# Editing a nanobody against the ferric uptake regulator

The target is the bacterial ferric uptake regulation protein: METVEKLTKTLRSHGMKITPQRLMIFKILENNTSHPSAEDVYKKVKKIYPAVSFTTIYKTLETLKELGEVKELTIDEDRKHYDPNTNIHHHVICSACKKILDIFEDFSSHIQLPDFVNKDYTVTGFQISFYGTCKKCN

The starting binder is a nanobody: QVQLVESGGGLVQAGGSLRLSCAASRSLLTIIQMGWYRQAPGKQRELVADILSRGWTNYADSVKGRFTIARDNAKNTAYLQMNSLKPEDTAVYYCNAFDRRGGGQELWGQGTQVTVSS

Modelled complex:
């Protein structure tokens, strides 16, 4: 995700009104590594702006996704999470508490492509999702 | 195409109770957020209470301790229990929901009148 200043410029050029509530959403997402859901963002914004609607939160996050400023993570089956780091990287989720952690290790030397993929495709990347139970939930 | 049908409004004396119901025409499993707004004549519509799918609740300061929101997914229904009603609670109460289908849809009921006499 771009900086809040650059993002605000881009969104205004696409006709979005930058309200204090939307600016707070951008600040919550900037450099965020907790992979928040729409509900997580709603709870935080509601504490400062009690009049904010859930629709405003959800539509803002979906607009950011459509513009490529955040990625949707579907590693949690129960709800969408948003990742402002749009670079390809890996994740692990705890199946009990649903906490998602970033994994930045390069697995390229550990992956052997199936022969048909290696022959028939120019592979440009991969993403790994790990599933398990963290120590705190074990 | 999801419809919200409100019921349970009416006339009640101050200090009394009412229970509002909001029934969805389809399962609540895709409804992330559900709640009530109210609008008195000449005033802006205000959020009264809402509930998220995982049970987190939020109340306007004016109703905290008097109103309780709940959802029953088996009946596709949300409830607002309104206790210790005051004349200031007189308004049209609108059920509101957010459904995640179709890229997100905000849904509104038709409104139910609540009148609290002194």

The site is largely helical, with target aromatics Y42, F54 and Y58 among polar and charged neighbours such as E39, K46, T55 and K59. Every structure and outcome here is computed rather than measured.

Numbering is sequential along each chain, with no antibody scheme, and residues are the binder's unless marked as the target's. Each mutant is made from, and compared with, the working design: the best so far.

## D50->K and R100->F

Problem: Does this mutant outperform the starting design?

Solution: No, predicted binding is far worse. In CDR2, D50 hydrogen-bonds to target Y42, while R100 in CDR3 only grazes target Y58 and D78. The mutant cannot be placed reliably, so neither edit can be singled out.

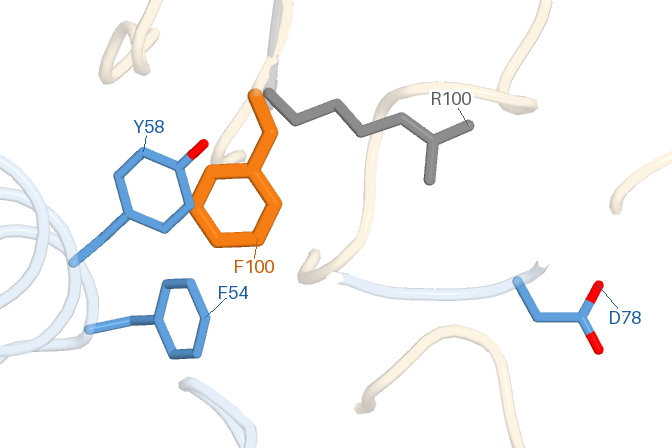
R100->F overlaid on the earlier pose, with the old side chain gray, the new one orange and target F54, Y58 and D78 blue. Here and below, any dashes link polar atoms that lie close in one sampled model; some don't hold up in repeat predictions, and the text doesn't count them.

## L52->F, F98->L and E106->D

Problem: Do these edits raise, lower or preserve binding?

Solution: They sharply lower predicted binding, leaving no dependable pose. Originally, L52 and F98 both rest against target F54, and E106 hydrogen-bonds to target T55. Each edit keeps its chemical class, which suggests that shape and reach matter.

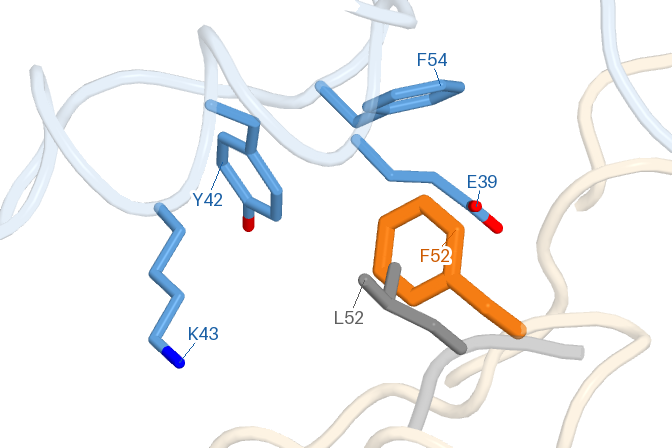
L52->F beside target E39, Y42, K43 and F54.

## Q33->H and N58->E

Problem: Does binding rise after these edits?

Solution: Yes, predicted binding rises. In CDR1, H33 keeps glutamine's contact with target F54 and adds packing and a hydrogen bond to target Y42, as suits a polar ring. In CDR2, E58 still lies against target K46, which gains a salt bridge to D50. Either edit could be responsible, and both enter the working design.

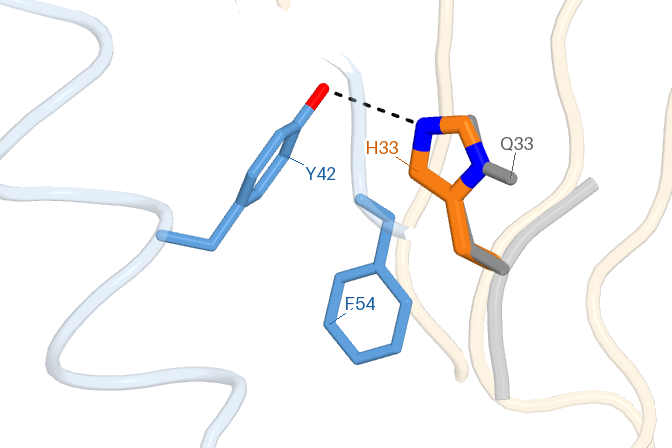
Q33->H with target Y42 and F54.

## I32->L, E58->N and R100->D

Problem: What do these edits do to binding?

Solution: They enhance predicted binding. Whereas R100 merely brushes target D78, D100 packs against and hydrogen-bonds to target Y58 and forms a salt bridge with target K80. An acid plausibly suits that lysine's neighbourhood better than arginine does.

L32 keeps target F54 and trades target E39 for Y58, a more natural partner for a hydrocarbon. The restored N58 still touches target K46. Elsewhere, D50 loses its salt bridge and S53 gains a hydrogen bond to target E39. All three edits carry forward, their separate contributions unknown.

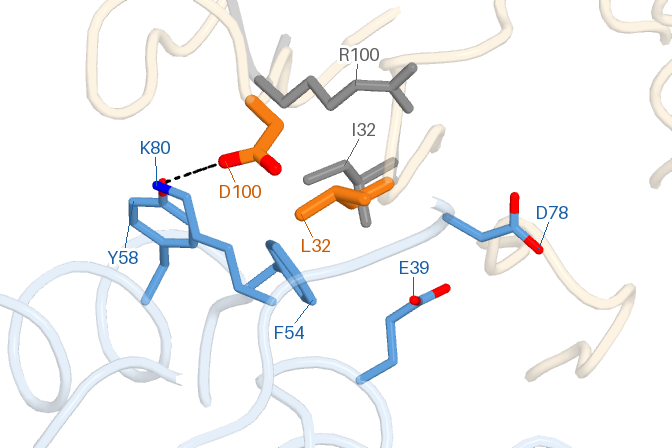
I32->L and R100->D among target E39, F54, Y58, D78 and K80.

## S53->M and F98->H

Problem: Does this pair leave binding unchanged?

Solution: No, modelled binding drops steeply. M53 keeps the backbone hydrogen bond to target E39 but loses serine's side-chain bond. H98 gains a hydrogen bond to target T55, yet it, L32 and D100 all stop packing against target Y58, and H33 loses its bond to target Y42. New bonds from D100 to target K80 apparently cannot compensate.

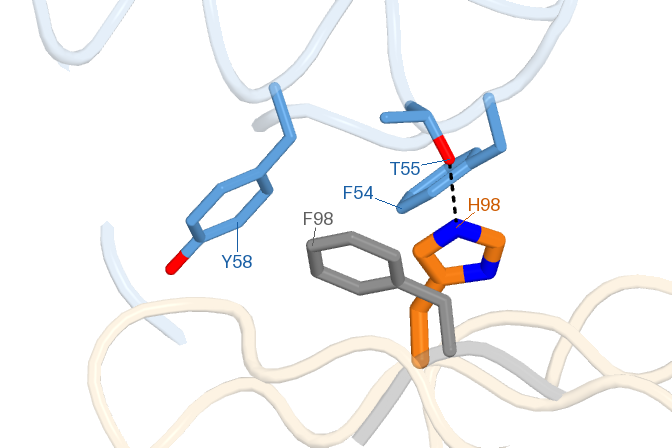
F98->H beside target F54, T55 and Y58.

## L52->A, G104->V and E106->S

Problem: Do these edits weaken the interaction?

Solution: Yes, the predicted interaction is much weaker, with no trustworthy pose. Alanine is probably too small to replace L52 against target E39, Y42, K43 and F54. The CDR3 edits also endanger hydrogen bonds from G104's backbone to target K59 and from E106 to target T55.

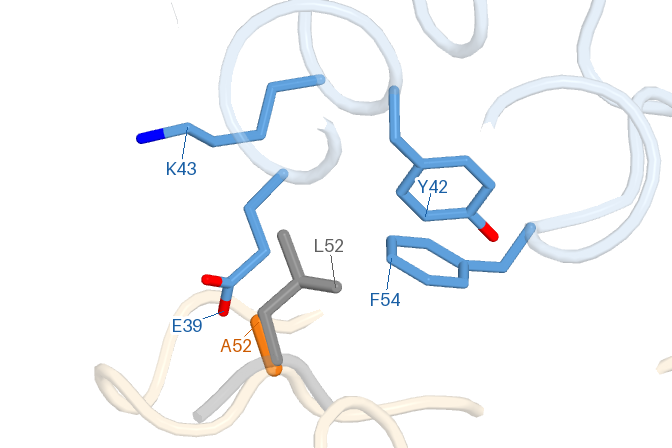
L52->A overlaid on the earlier pose, with target E39, Y42, K43 and F54.

## D50->M, L52->R and N58->E

Problem: Does this mutant beat the working design?

Solution: No, it is expected to bind far worse, and its placement is uncertain. Methionine cannot reproduce D50's hydrogen bond to target Y42, and arginine brings positive charge toward target K43. E58 appeared in an earlier improvement, making it the least likely culprit.

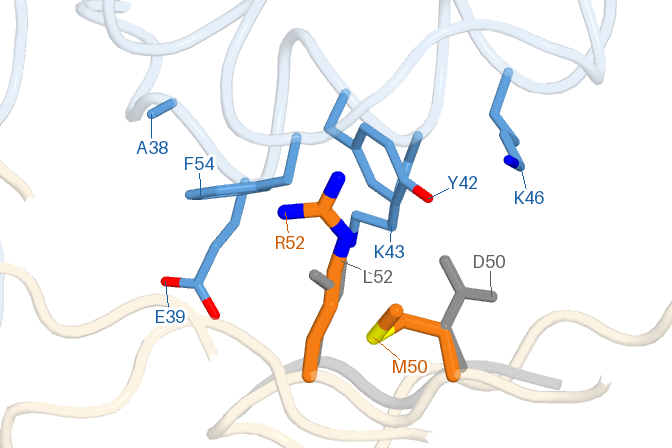
L52->R and D50->M overlaid on the earlier pose, with target A38, E39, Y42, K43, K46 and F54.

## L52->Y, S53->R and R54->N

Problem: Is binding raised, lowered or preserved by these CDR2 edits?

Solution: Predicted binding is greatly lowered, and no clear pose emerges. Replacing R54 removes a like charge near target R79, but any relief may be outweighed by enlarging L52 and losing the S53 hydroxyl that bonds to target E39.

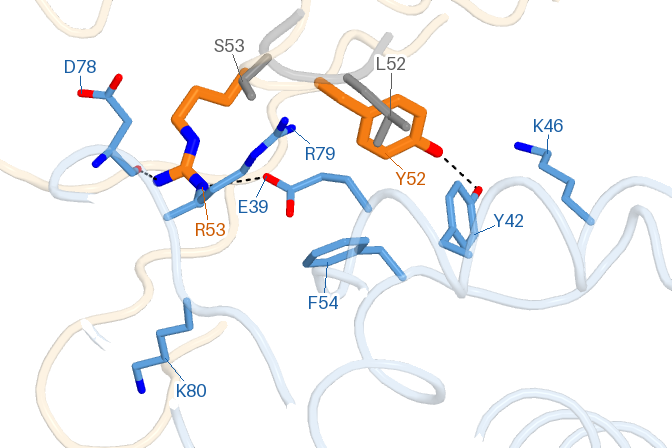
L52->Y and S53->R with target E39, Y42, K46, F54, D78, R79 and K80.

## D50->P, S53->N and G104->D

Problem: Does binding rise with this trio?

Solution: No, computed binding falls a long way. The original residues hydrogen-bond to target Y42, E39 and K59, respectively. Adding proline and removing glycine both restrict the backbone, though without a reliable pose that explanation is tentative.

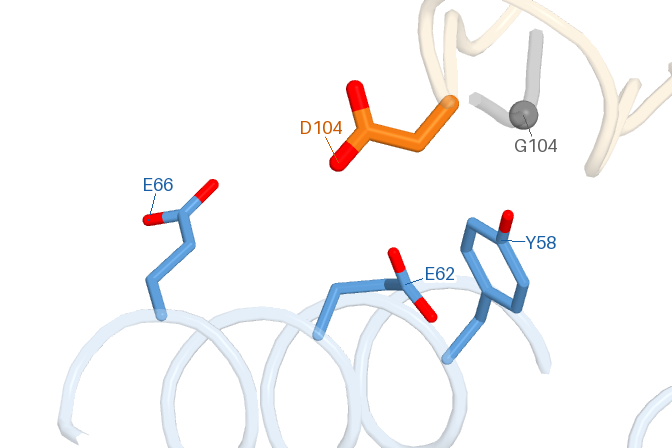
G104->D with target Y58, E62 and E66.

## L32->H, D100->L and G103->I

Problem: How do these edits affect binding?

Solution: They severely impair predicted binding. H32 leaves target F54 and Y58 for target E39, D78 and R79. L100 still packs against target Y58 but cannot make aspartate's hydrogen bond or salt bridge, and I103 only skims that tyrosine. Hydrogen bonds from H33 to target Y42 and G104 to target K59 also disappear.

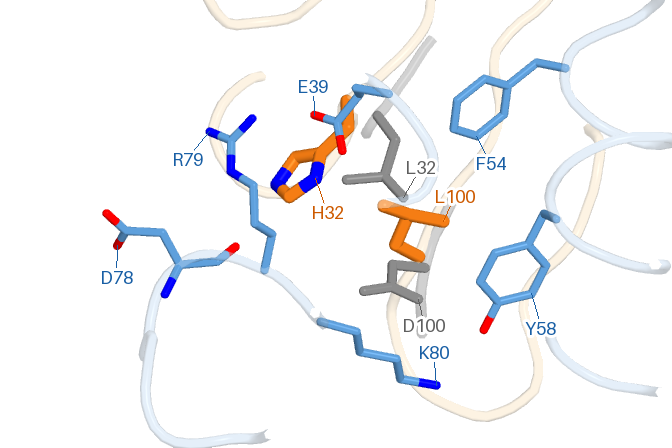
L32->H and D100->L among target E39, F54, Y58, D78, R79 and K80.

## F98->K and D100->G

Problem: Is binding unchanged by these CDR3 edits?

Solution: No, predicted binding plunges, and the pose is unresolved. A flexible cation replaces the ring that covers target F54, T55 and Y58, while glycine removes the acid paired with target K80. Both losses plausibly hurt.

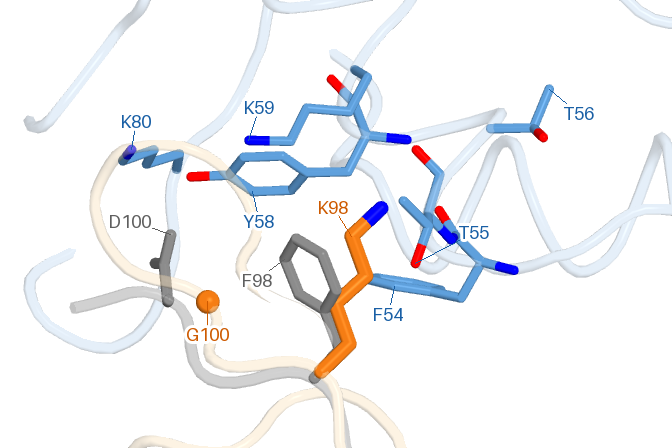
F98->K and D100->G overlaid on the earlier pose, with target F54, T55, T56, Y58, K59 and K80.

## L29->S, L32->I and H33->R

Problem: Do these CDR1 edits weaken the interaction?

Solution: Yes, it is predicted to weaken greatly. Yet R33 keeps histidine's contacts with target Y42 and F54, I32 keeps leucine's and adds target E39, and position 29 has no lasting contact either way. The contacts do not explain this result.

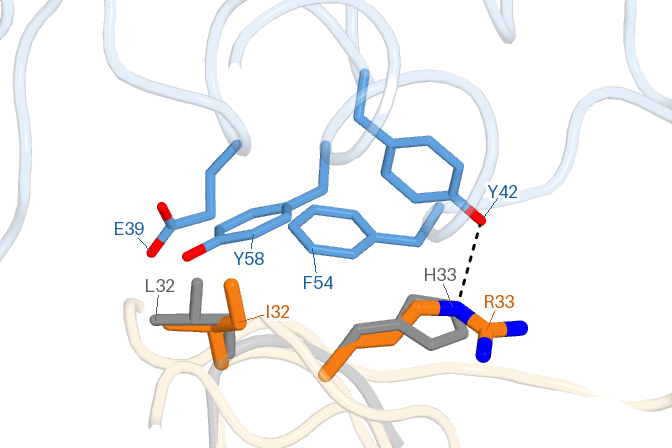
L32->I and H33->R beside target E39, Y42, F54 and Y58.

## L32->I, H33->M and G104->V

Problem: Does this mutant outperform the working design?

Solution: No, its modelled binding is far poorer. M33 touches target F54 but lets go of target Y42, V104 loses the backbone bond to target K59, and the binder shifts. Added contacts from I32 to target E39 and D100 to target K80 seem insufficient in exchange.

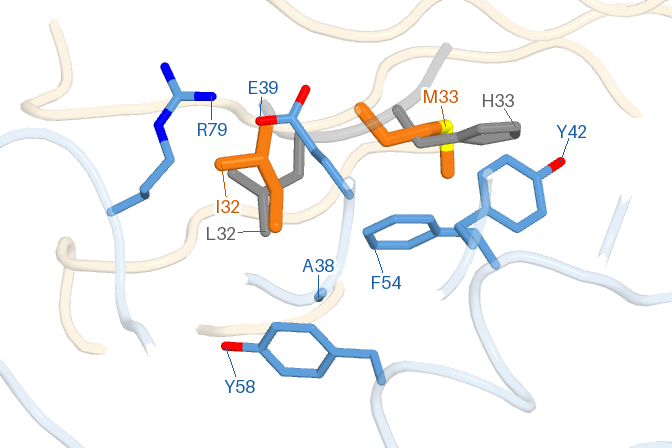
L32->I and H33->M with target A38, E39, Y42, F54, Y58 and R79.

## L32->S, D50->E and N58->D

Problem: Does this combination raise, lower or preserve binding?

Solution: It roughly preserves predicted binding. E50 keeps the hydrogen bond to target Y42, and both new acids form salt bridges with target K46. Meanwhile, S32 trades target Y58 for E39, H33 loses its bond to target Y42, and W56 stops packing against target Y42 and K46. Gains and losses may cancel, and the working design stays as it is.

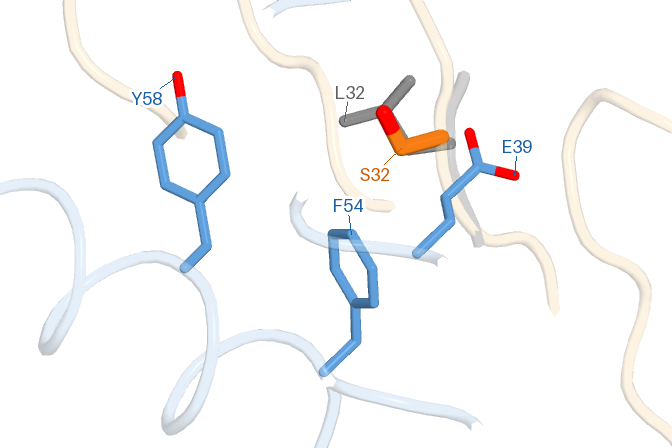
L32->S beside target E39, F54 and Y58.

## D50->P and D100->W

Problem: Does binding rise when these acids are replaced?

Solution: No, predicted binding falls heavily, with no convincing placement. Proline cannot supply D50's side-chain bond to target Y42, and bulky tryptophan cannot form a salt bridge with target K80. Either could account for the fall.

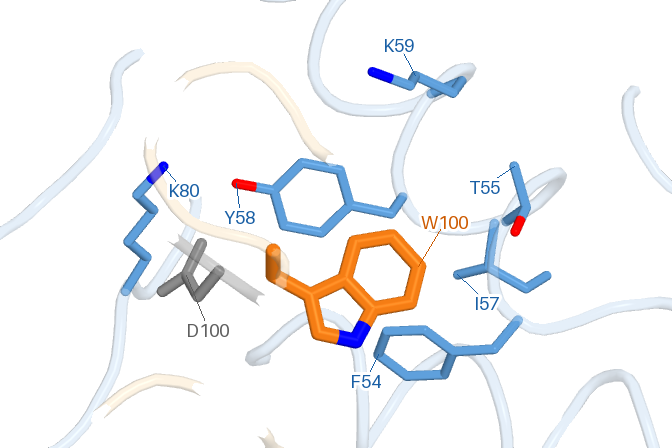
D100->W overlaid on the earlier pose, with target F54, T55, I57, Y58, K59 and K80.

## D50->P and F98->S

Problem: What does this pair do to binding?

Solution: It badly impairs computed binding and leaves the pose in doubt. Besides giving up D50's bond to target Y42, the mutant swaps a broad ring for a small hydroxyl, probably sacrificing packing against target F54 and Y58.

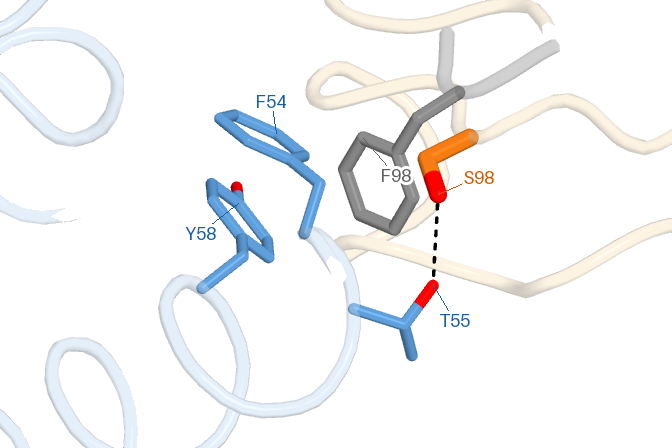
F98->S with target F54, T55 and Y58.

## L32->N and G104->D

Problem: Do these edits leave binding unchanged?

Solution: No, predicted binding goes down, though not drastically. N32 exchanges target Y58 for E39, and D104 loses glycine's backbone bond to target K59. H33's bond to target Y42 and R54's packing against target R79 also go, apparently outweighing D100's extra contacts with target K80.

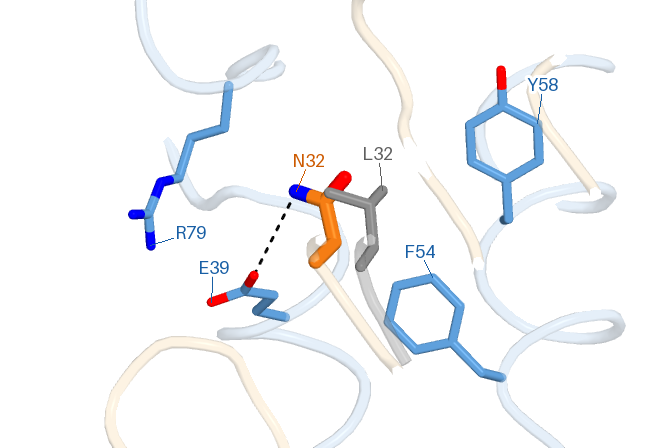
L32->N among target E39, F54, Y58 and R79.

## L52->P and F98->Y

Problem: Does this pair weaken the interaction?

Solution: Yes, the modelled interaction is far weaker, without a credible pose. Both original residues press against target F54. Proline may distort CDR2, so this mutant cannot tell us whether tyrosine alone would be tolerated at 98.

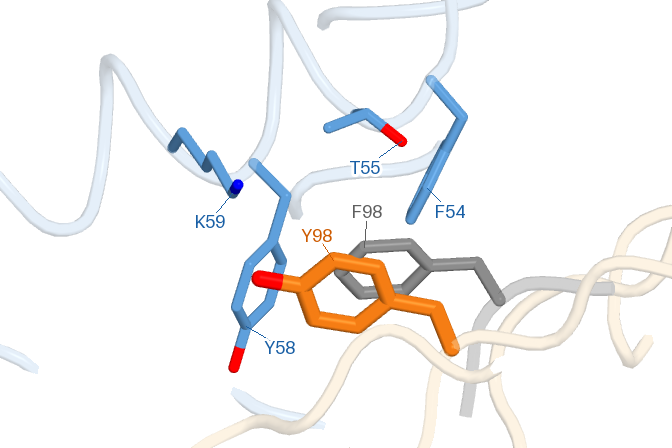
F98->Y beside target F54, T55, Y58 and K59.

## What this target wants from a binder

The best design overall is the fourth mutant: QVQLVESGGGLVQAGGSLRLSCAASRSLLTILHMGWYRQAPGKQRELVADILSRGWTNYADSVKGRFTIARDNAKNTAYLQMNSLKPEDTAVYYCNAFDDRGGGQELWGQGTQVTVSS

It differs from the start by I32->L, Q33->H and R100->D. It is predicted to bind far better than the start, with moderate confidence in the modelled interface.

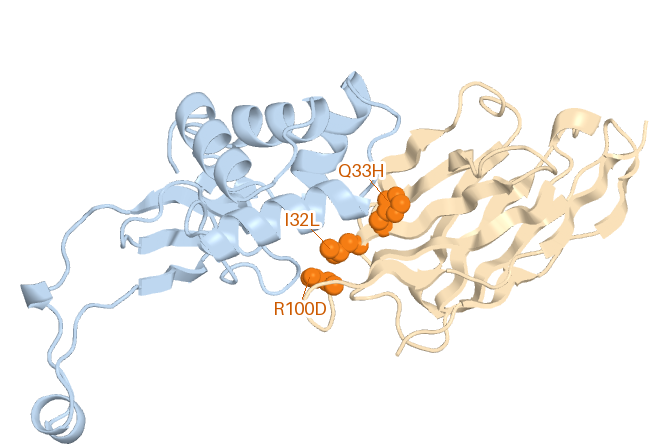
The whole final complex, with the target pale blue, the binder pale orange and side chains that differ from the start as orange spheres.

The predictions favor a hydrophobic centre on the target's aromatics: leucine at 52 against target Y42 and F54, and phenylalanine at 98 and leucine at 32 against target F54 and Y58. Position 32 has some latitude, since serine is tolerated there alongside new salt bridges to target K46.

Around that centre, they favor matched polar partners. Histidine at 33 and an acid at 50 hydrogen-bond to target Y42, while aspartate at 100 engages target Y58 and K80. S53, the G104 backbone and E106 bond to target E39, K59 and T55, respectively. Position 58 accepts asparagine or an acid beside target K46.

The predictions disfavor combinations that replace L52 or F98, remove the acid at 50 or 100, or put a side chain on G104. Extra contacts alone do not ensure better predicted binding. Because every mutant carries several edits, these preferences are inferred from combinations, and none is established for a single position.